The target was a UspA domain-containing protein.

Target sequence: MKTIVLAYDESPEAGRALEKTVELAKVLSATVVVTSVAPVMHFAGRGIGPYDPADPPGRHRELAHDAVAILTEQGIVAKAVTALGEPGHTIVELADQEKAEMIVLGMSHHPHLSRIFGSVSEDVAHHAHCDVLLVH

Starting binder: MSDDYDDDEFRISREALREIFEAIAEAGDNSARFIRRIVRALADNGFDERVLRQMQELVDEDGEGPDAKELFERFLRAFREELRRRR

Folding the sequences together gives this model.
Amino acid sequence: MKTIVLAYDESPEAGRALEKTVELAKVLSATVVVTSVAPVMHFAGRGIGPYDPADPPGRHRELAHDAVAILTEQGIVAKAVTALGEPGHTIVELADQEKAEMIVLGMSHHPHLSRIFGSVSEDVAHHAHCDVLLVH
Amino acid sequence: MSDDYDDDEFRISREALREIFEAIAEAGDNSARFIRRIVRALADNGFDERVLRQMQELVDEDGEGPDAKELFERFLRAFREELRRRR
Repeated sequence: MKTIVLAYDESPEAGRALEKTVELAKVLSATVVVTSVAPVMHFAGRGIGPYDPADPPGRHRELAHDAVAILTEQGIVAKAVTALGEPGHTIVELADQEKAEMIVLGMSHHPHLSRIFGSVSEDVAHHAHCDVLLVH
Repeated sequence: MSDDYDDDEFRISREALREIFEAIAEAGDNSARFIRRIVRALADNGFDERVLRQMQELVDEDGEGPDAKELFERFLRAFREELRRRR
């Protein structure tokens, strides 16, 4: 059975990625794994937890559930996977574990100068072992 | 309404697990306190016994050395205790 991994967040591009995933899952008779990844932070000596307090895993759980609800309302078999890790690498690792045929994600919109490198979409595109659809 | 909260899947990547254990090792004498803080943070965010099994599998698969296994055992005990307190 075909599996699509949808990497999801609150951005407008992620909303369009979700809409595209609905279309593709119907055409391909695919199941969907929705993931939202909370970034892990290196925190030796700083007292910060294993994640960014401004971007906690609980928020990502809510995001993944929201997308799954939309997908299941459309009759698509879907599950949520909330993850902690480096977002791009974690998405690729999950897709490998799920033997996904495709990863769908929106084009990242990070603050320009502080995070241009290492954007999630760039990491996924360079490291994925399956097809990647970047939705603008 | 949603009955599948217990079916939610949480995962920690191999890189994140490695970073957590590196941070615990760097904590030295403060490692016990640091372990408890990490464990509480994860439990607060819905990470549960399923994540413990994932962590064990990742450690076994990577073939980490004896030092990493000892840190994992300390972490696992603390996580299990924390989850027990929350029931």

All structures and outcomes below were computed, and none was confirmed by experiment.

Consider Y5K. Relative to the parent sequence, here the starting binder, its predicted affinity was about the same, and it was not kept. Y5, in a binder loop, had rested against target R61 and H65, whereas lysine found no lasting partner. Binder D7 gained a backbone hydrogen bond with target A80, which may have offset the loss.

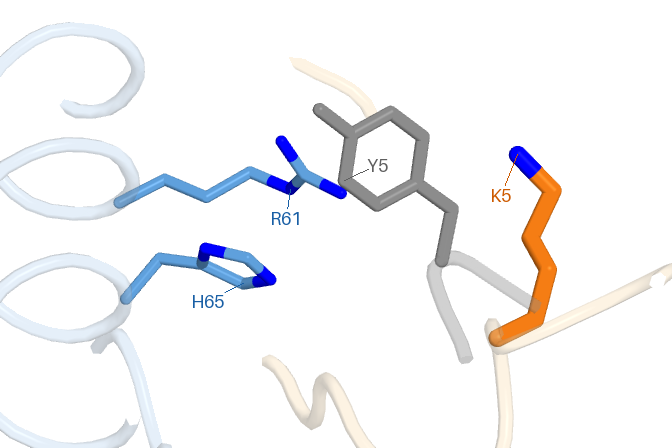
Y5K beside target R61 and H65, with the old side chain gray, the new one orange and target residues blue. Each close-up shows one of several predicted models, with close polar atoms joined by dashes; the text follows the consensus of the predictions, so the two can differ.

The complex with the D8N+E19H+A41L+L42M variant was predicted to be less tight, so the parent sequence stayed. Binder strand residue D8 had formed a salt bridge with target R61, helical A41 and L42 had leaned on target P50, and binder E19 had only grazed the surface. The variant could not be placed reliably, and no single substitution could be blamed.

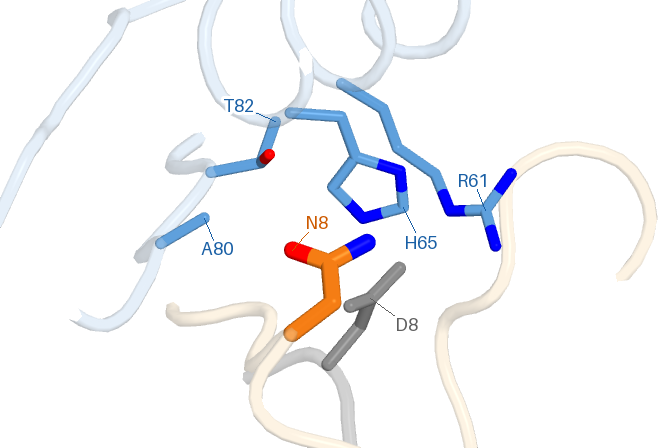
D8N with target R61, H65, A80 and T82.

Binding was next assessed for F10R, which was predicted to bind far less strongly than the parent sequence and was dropped. In the binder strand, F10 had lain against target R61 and T82. The variant's position was uncertain, but replacing an aromatic ring with a positive charge beside R61 plausibly traded packing for repulsion.

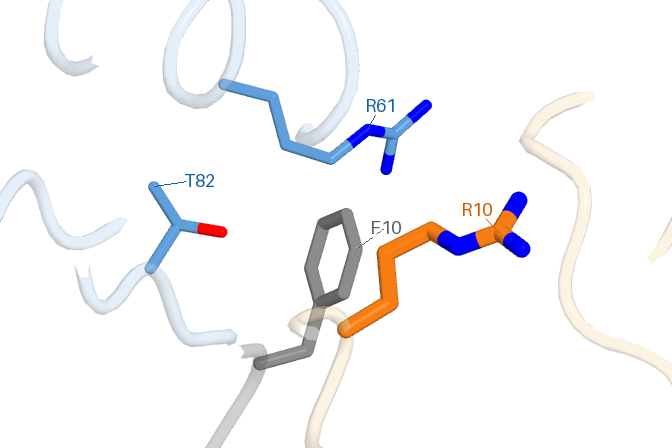
F10R with target R61 and T82.

Per the model, R11K+S13T+E15K+R37Y probably lowered affinity, and it was set aside. Binder R11 and S13 had paired with the target backbone around L84, with R11 also forming a salt bridge to target E98. From the binder helices, E15 and R37 had hydrogen-bonded to target H89 and G47, respectively. No dependable complex emerged to show which change mattered.

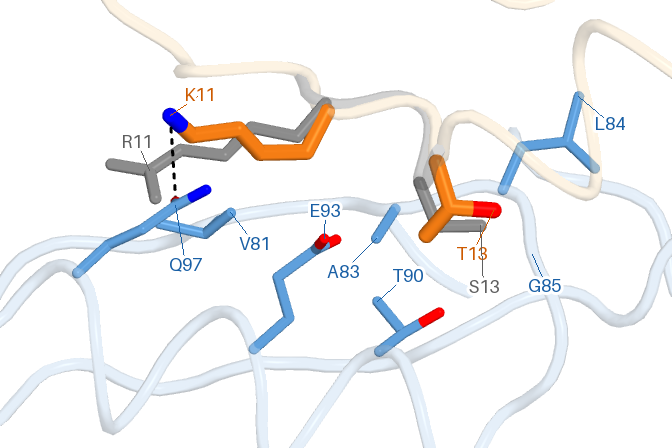
R11K and S13T near target V81, L84, T90 and Q97.

With A23D adopted, the target was expected to be held more tightly, and this variant became the parent sequence. A23, in the binder's first helix, had touched target F43. Aspartate hydrogen-bonded to that residue's backbone and contacted target A44. Anchoring this loop through a polar group apparently outweighed the contact lost between binder A41 and target P50.

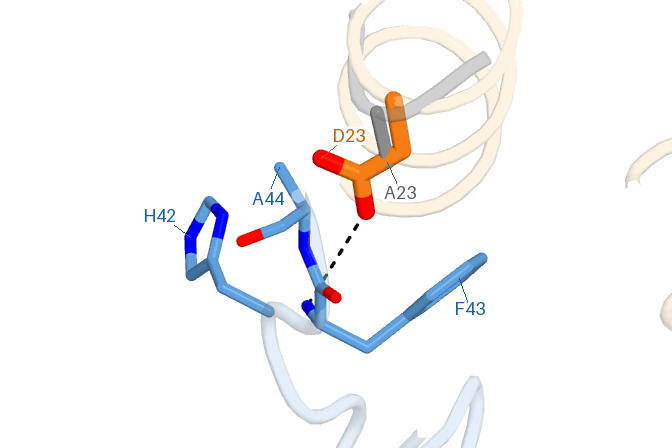
A23D with target H42, F43 and A44.

D7N was considered next. Predicted affinity was neither clearly raised nor lowered, and the parent sequence stood. Neither residue at this binder loop position engaged the target consistently, which may explain why the charge mattered little. Binder D23 lost its contact with target A44 at no evident cost.

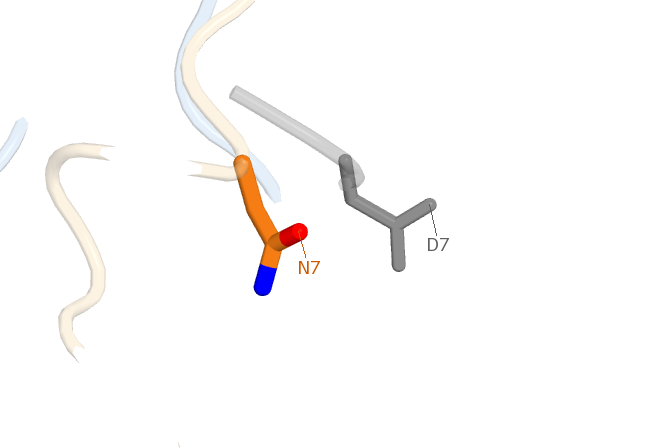
D7N, with the old binder laid onto the new pose and no target residue near enough to draw.

The modelled complex with E19G was about as tight as that of the parent sequence, which was retained. E19, in the binder's first helix, had by now been hydrogen-bonding to target H42. Glycine gave that up, while binder I12 gained contact with target L84. Either the bond was worth little or the new packing compensated.

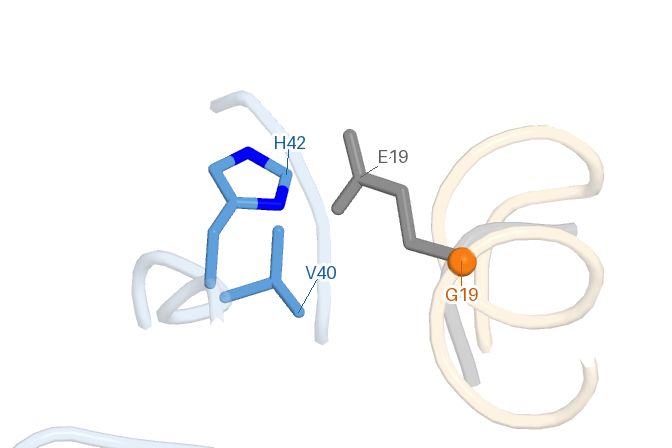
E19G with target V40 and H42.

When F10T was assessed, its computed binding was weaker than that of the parent sequence, and it was discarded. The short threonine lost target R61 and only brushed target T82. Together with F10R, this suggested that the strand position needed a broad, uncharged surface such as the phenyl ring.

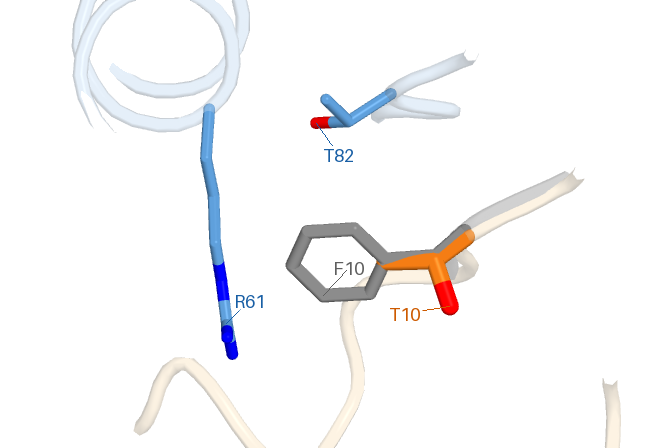
F10T with target R61 and T82.

According to the model, D8P+A16K+E19D+I20Q probably reduced affinity sharply, leaving the parent sequence in place. Binder D8 had paired with target R61, while first-helix A16, E19 and I20 had met target V40, H42 and P50, respectively. The variant had no trustworthy placement. Proline could have disturbed the strand, and lysine and glutamine could have spoiled nonpolar contacts, but these effects were not separable.

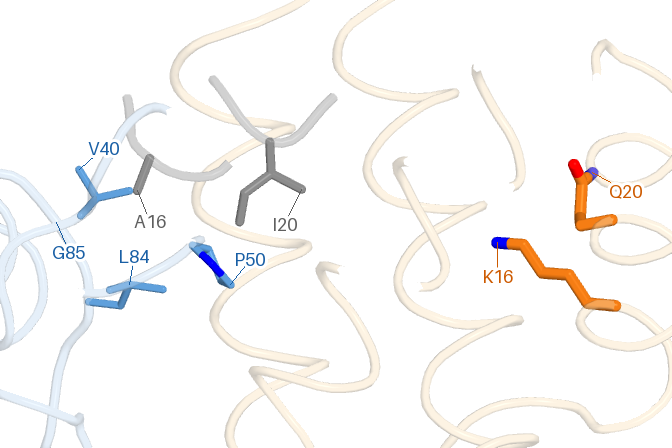
A16K and I20Q near target V40, P50 and L84, with the variant laid onto the earlier design's pose.

Had A16Y been adopted, the target would have been held more weakly, by prediction. The methyl group of A16, on the binder's first helix, had sat against target V40. A tyrosine ring may have been too large for that space, although the modelled complex was too uncertain to confirm a clash.

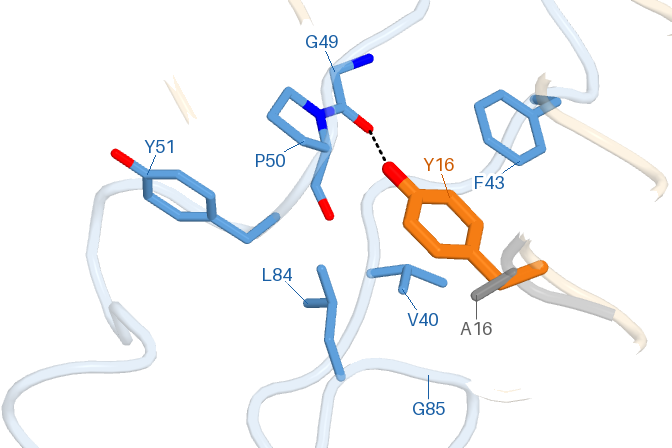
A16Y among target V40, F43, P50 and L84.

Consider E19T. It raised predicted affinity relative to the parent sequence and was carried forward. Threonine gave up the hydrogen bond to target H42 but nestled against both H42 and target V40, while binder A16 gained contact with target L84. Since glycine had brought no benefit, the gain probably came from compact packing rather than simply from removing the charge.

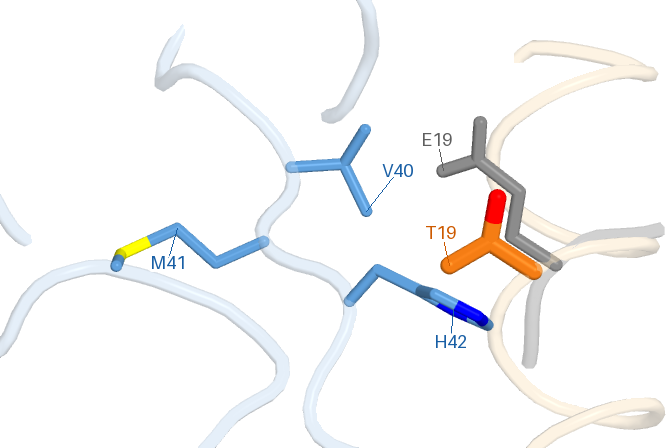
E19T with target V40, M41 and H42.

The complex between the target and A16L was computed to be far weaker than that of the parent sequence, and the variant was rejected. Binder A16 had been tucked against target V40 and L84, and with leucine no convincing arrangement was found. As with tyrosine, the likely problem was bulk, even though leucine was suitably nonpolar.

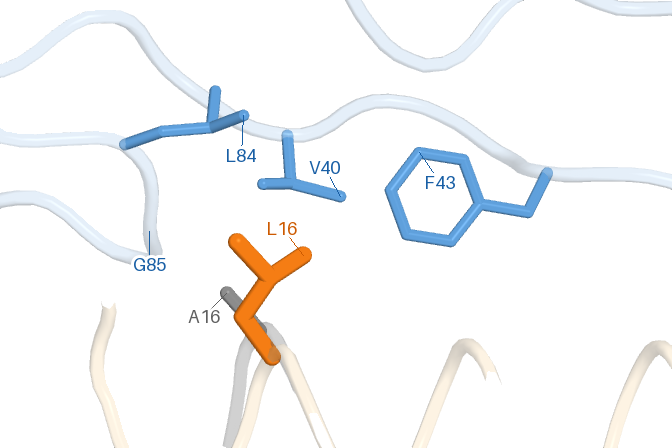
A16L with target V40, F43, L84 and G85.

Assessed for binding, E15K was predicted to roughly match the parent sequence and was not taken up. In the binder's first helix, E15 had sat near the similarly charged target E86, and lysine turned this into a salt bridge. The contacts did not explain the lack of benefit, though charge pairs exposed to water often contribute little.

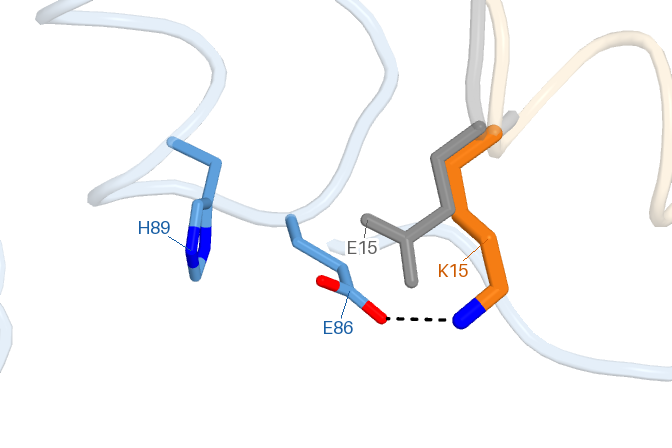
E15K with target E86 and H89.

Per the model, N45Q probably boosted affinity, and it entered the parent sequence. On the binder's second helix, glutamine preserved the packing against target Y51 and P57 and the hydrogen bond to the target G58 backbone, but lost the bond to Y51. Meanwhile, the binder A41 backbone bonded to Y51, binder L42 met target P50, and binder R14 formed a salt bridge with target E93. The longer amide may have let the helices settle better.

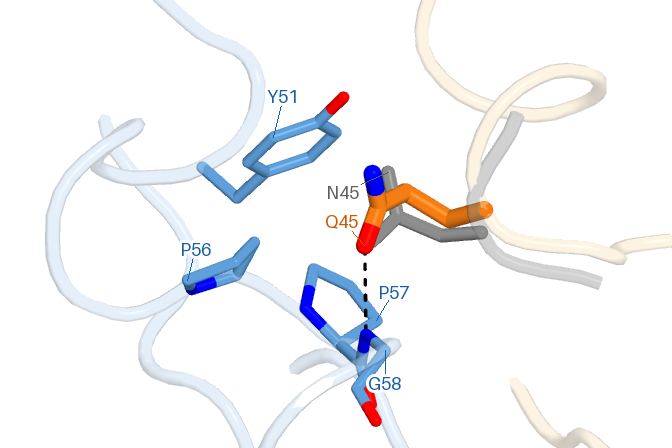
N45Q with target Y51, P56, P57 and G58.

Adopting A41I was expected to loosen the hold on the target, so alanine stayed. Isoleucine on the binder's second helix still touched target Y51, but the backbone hydrogen bond to it disappeared, as did the contact between binder L42 and target P50. The branched side chain may have nudged the helix out of place, outweighing contacts gained elsewhere.

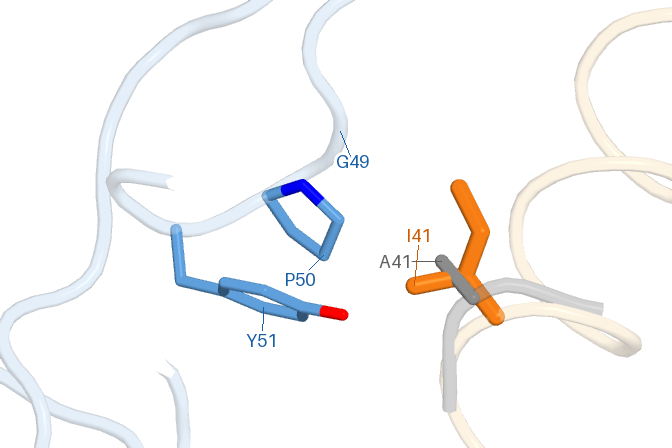
A41I with target G49, P50 and Y51.

Next considered was D4L+E15A+I20K+F34H. Its predicted affinity fell far below that of the parent sequence, and it was dropped. Binder D4 had scarcely reached target H65, and binder E15 had touched target E86. Helical I20 and F34 had covered target P50 and F43. Making those two nonpolar binder residues polar was a plausible cause, unproven without single substitutions or a reliable structure.

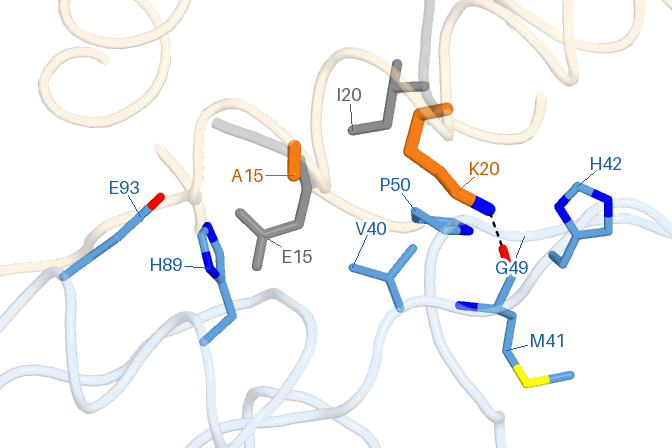
I20K and E15A near target V40, H42, P50 and H89.

The D4T complex was modelled as about equally tight, and the parent sequence was unchanged. D4, in the binder's N-terminal loop, had only skimmed target H65, and threonine made no persistent contact. H65 lost binder Y5 but gained binder D8 as a partner, apparently an even exchange.

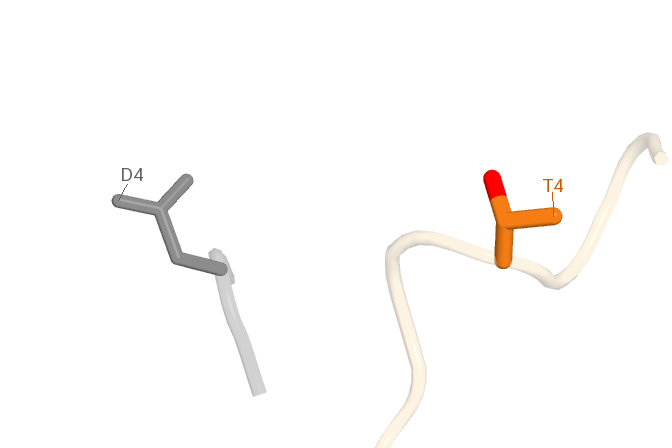
D4T, with the old binder laid onto the new pose and no target residue within drawing range.

Binding was assessed for R14Q+E15K+L42A+F47N, which was predicted to bind much less strongly than the parent sequence and was not kept. Binder R14 had paired with target E93, binder L42 with target P50, and binder loop residue F47 with target P57 and L84. The variant's placement was unresolved. Because E15K alone had been neutral, suspicion fell on the other substitutions, which removed a positive charge and considerable nonpolar surface.

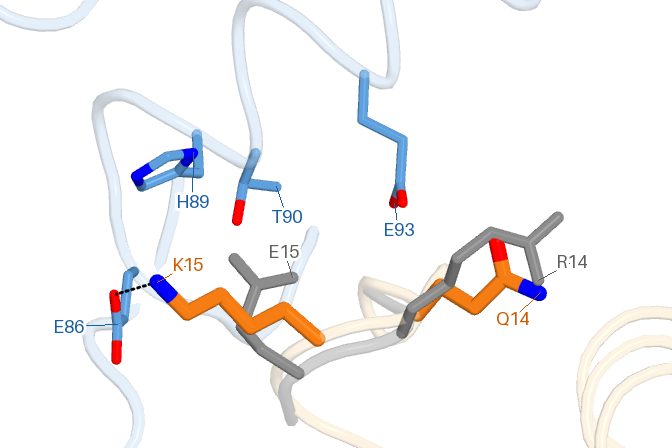
E15K and R14Q with target E86, H89, T90 and E93.

The model indicated that D7N+D8E+R11F+L58R probably increased affinity, and it became the parent sequence. Binder N7 hydrogen-bonded to the target backbone at A78 and A80. Binder E8 kept the salt bridge to target R61 and also reached target H65. Binder F11 retained the strand's backbone bonds to target T82 and L84 and spread its ring across target A83, T90, E93, L94 and Q97. This sacrificed a salt bridge with target E98 but removed a positive charge near target K79. On the binder's third helix, where leucine had made no regular contact, R58 paired with target E93. The credit could not be divided, although D7N alone had been neutral in an earlier parent sequence.

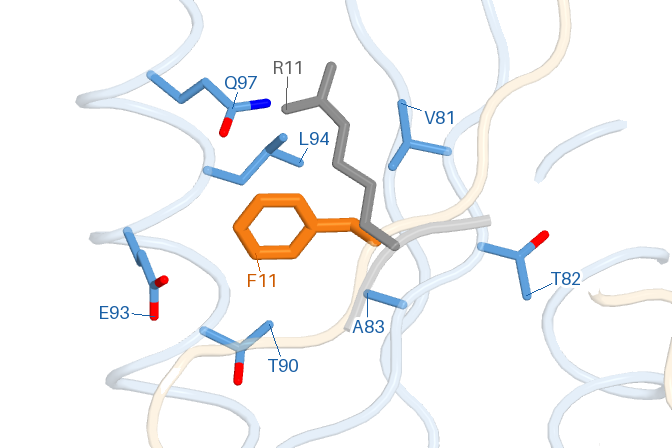
R11F among target A83, T90, E93, L94 and Q97.

The best design overall was D7N+D8E+R11F+E19T+A23D+N45Q+L58R, predicted to bind far better than the starting binder and with a confidently modelled interface.

Final binder: MSDDYDNEEFFISREALRTIFEDIAEAGDNSARFIRRIVRALADQGFDERVLRQMQERVDEDGEGPDAKELFERFLRAFREELRRRR

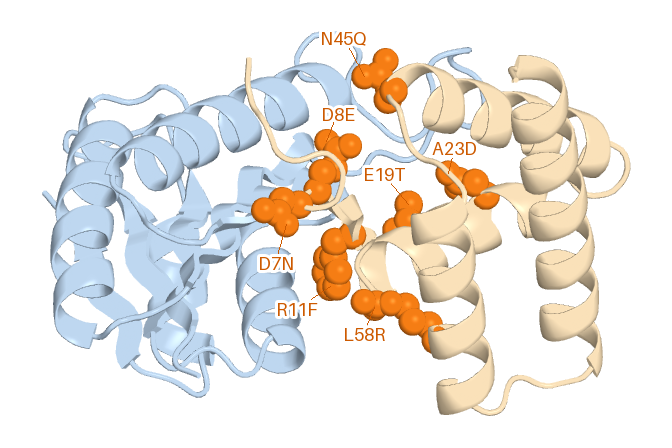
The whole final complex, with the target pale blue, the binder pale orange and side chains that differ from the start as orange spheres.

The predictions favored a binder whose residues 7 to 13 paired, backbone to backbone, with target A80, T82 and L84. Along that stretch, the preferred design had an acidic residue at binder position 8 facing target R61 and phenylalanine at 10 and 11, although only F10 was tested alone. Binder R14 and R58 lay against target E93, with their individual worth likewise untested.

Against the target surface from V40 to G58, the predictions favored close-fitting helices: alanine at binder positions 16 and 41, threonine at 19, aspartate at 23 to bond with the target F43 backbone, and glutamine at 45 beside target Y51 and P57. Nonpolar binder I20, F34, I38, L42 and F47 covered target F43, P50 and P57. The changes to avoid were added bulk at binder positions 16 and 41, a positive or small side chain at 10 and, on the weaker evidence of combined substitutions, polar residues in that nonpolar patch. Single substitutions at binder positions 4, 5, 7 and 15 made little predicted difference, even when one added a salt bridge.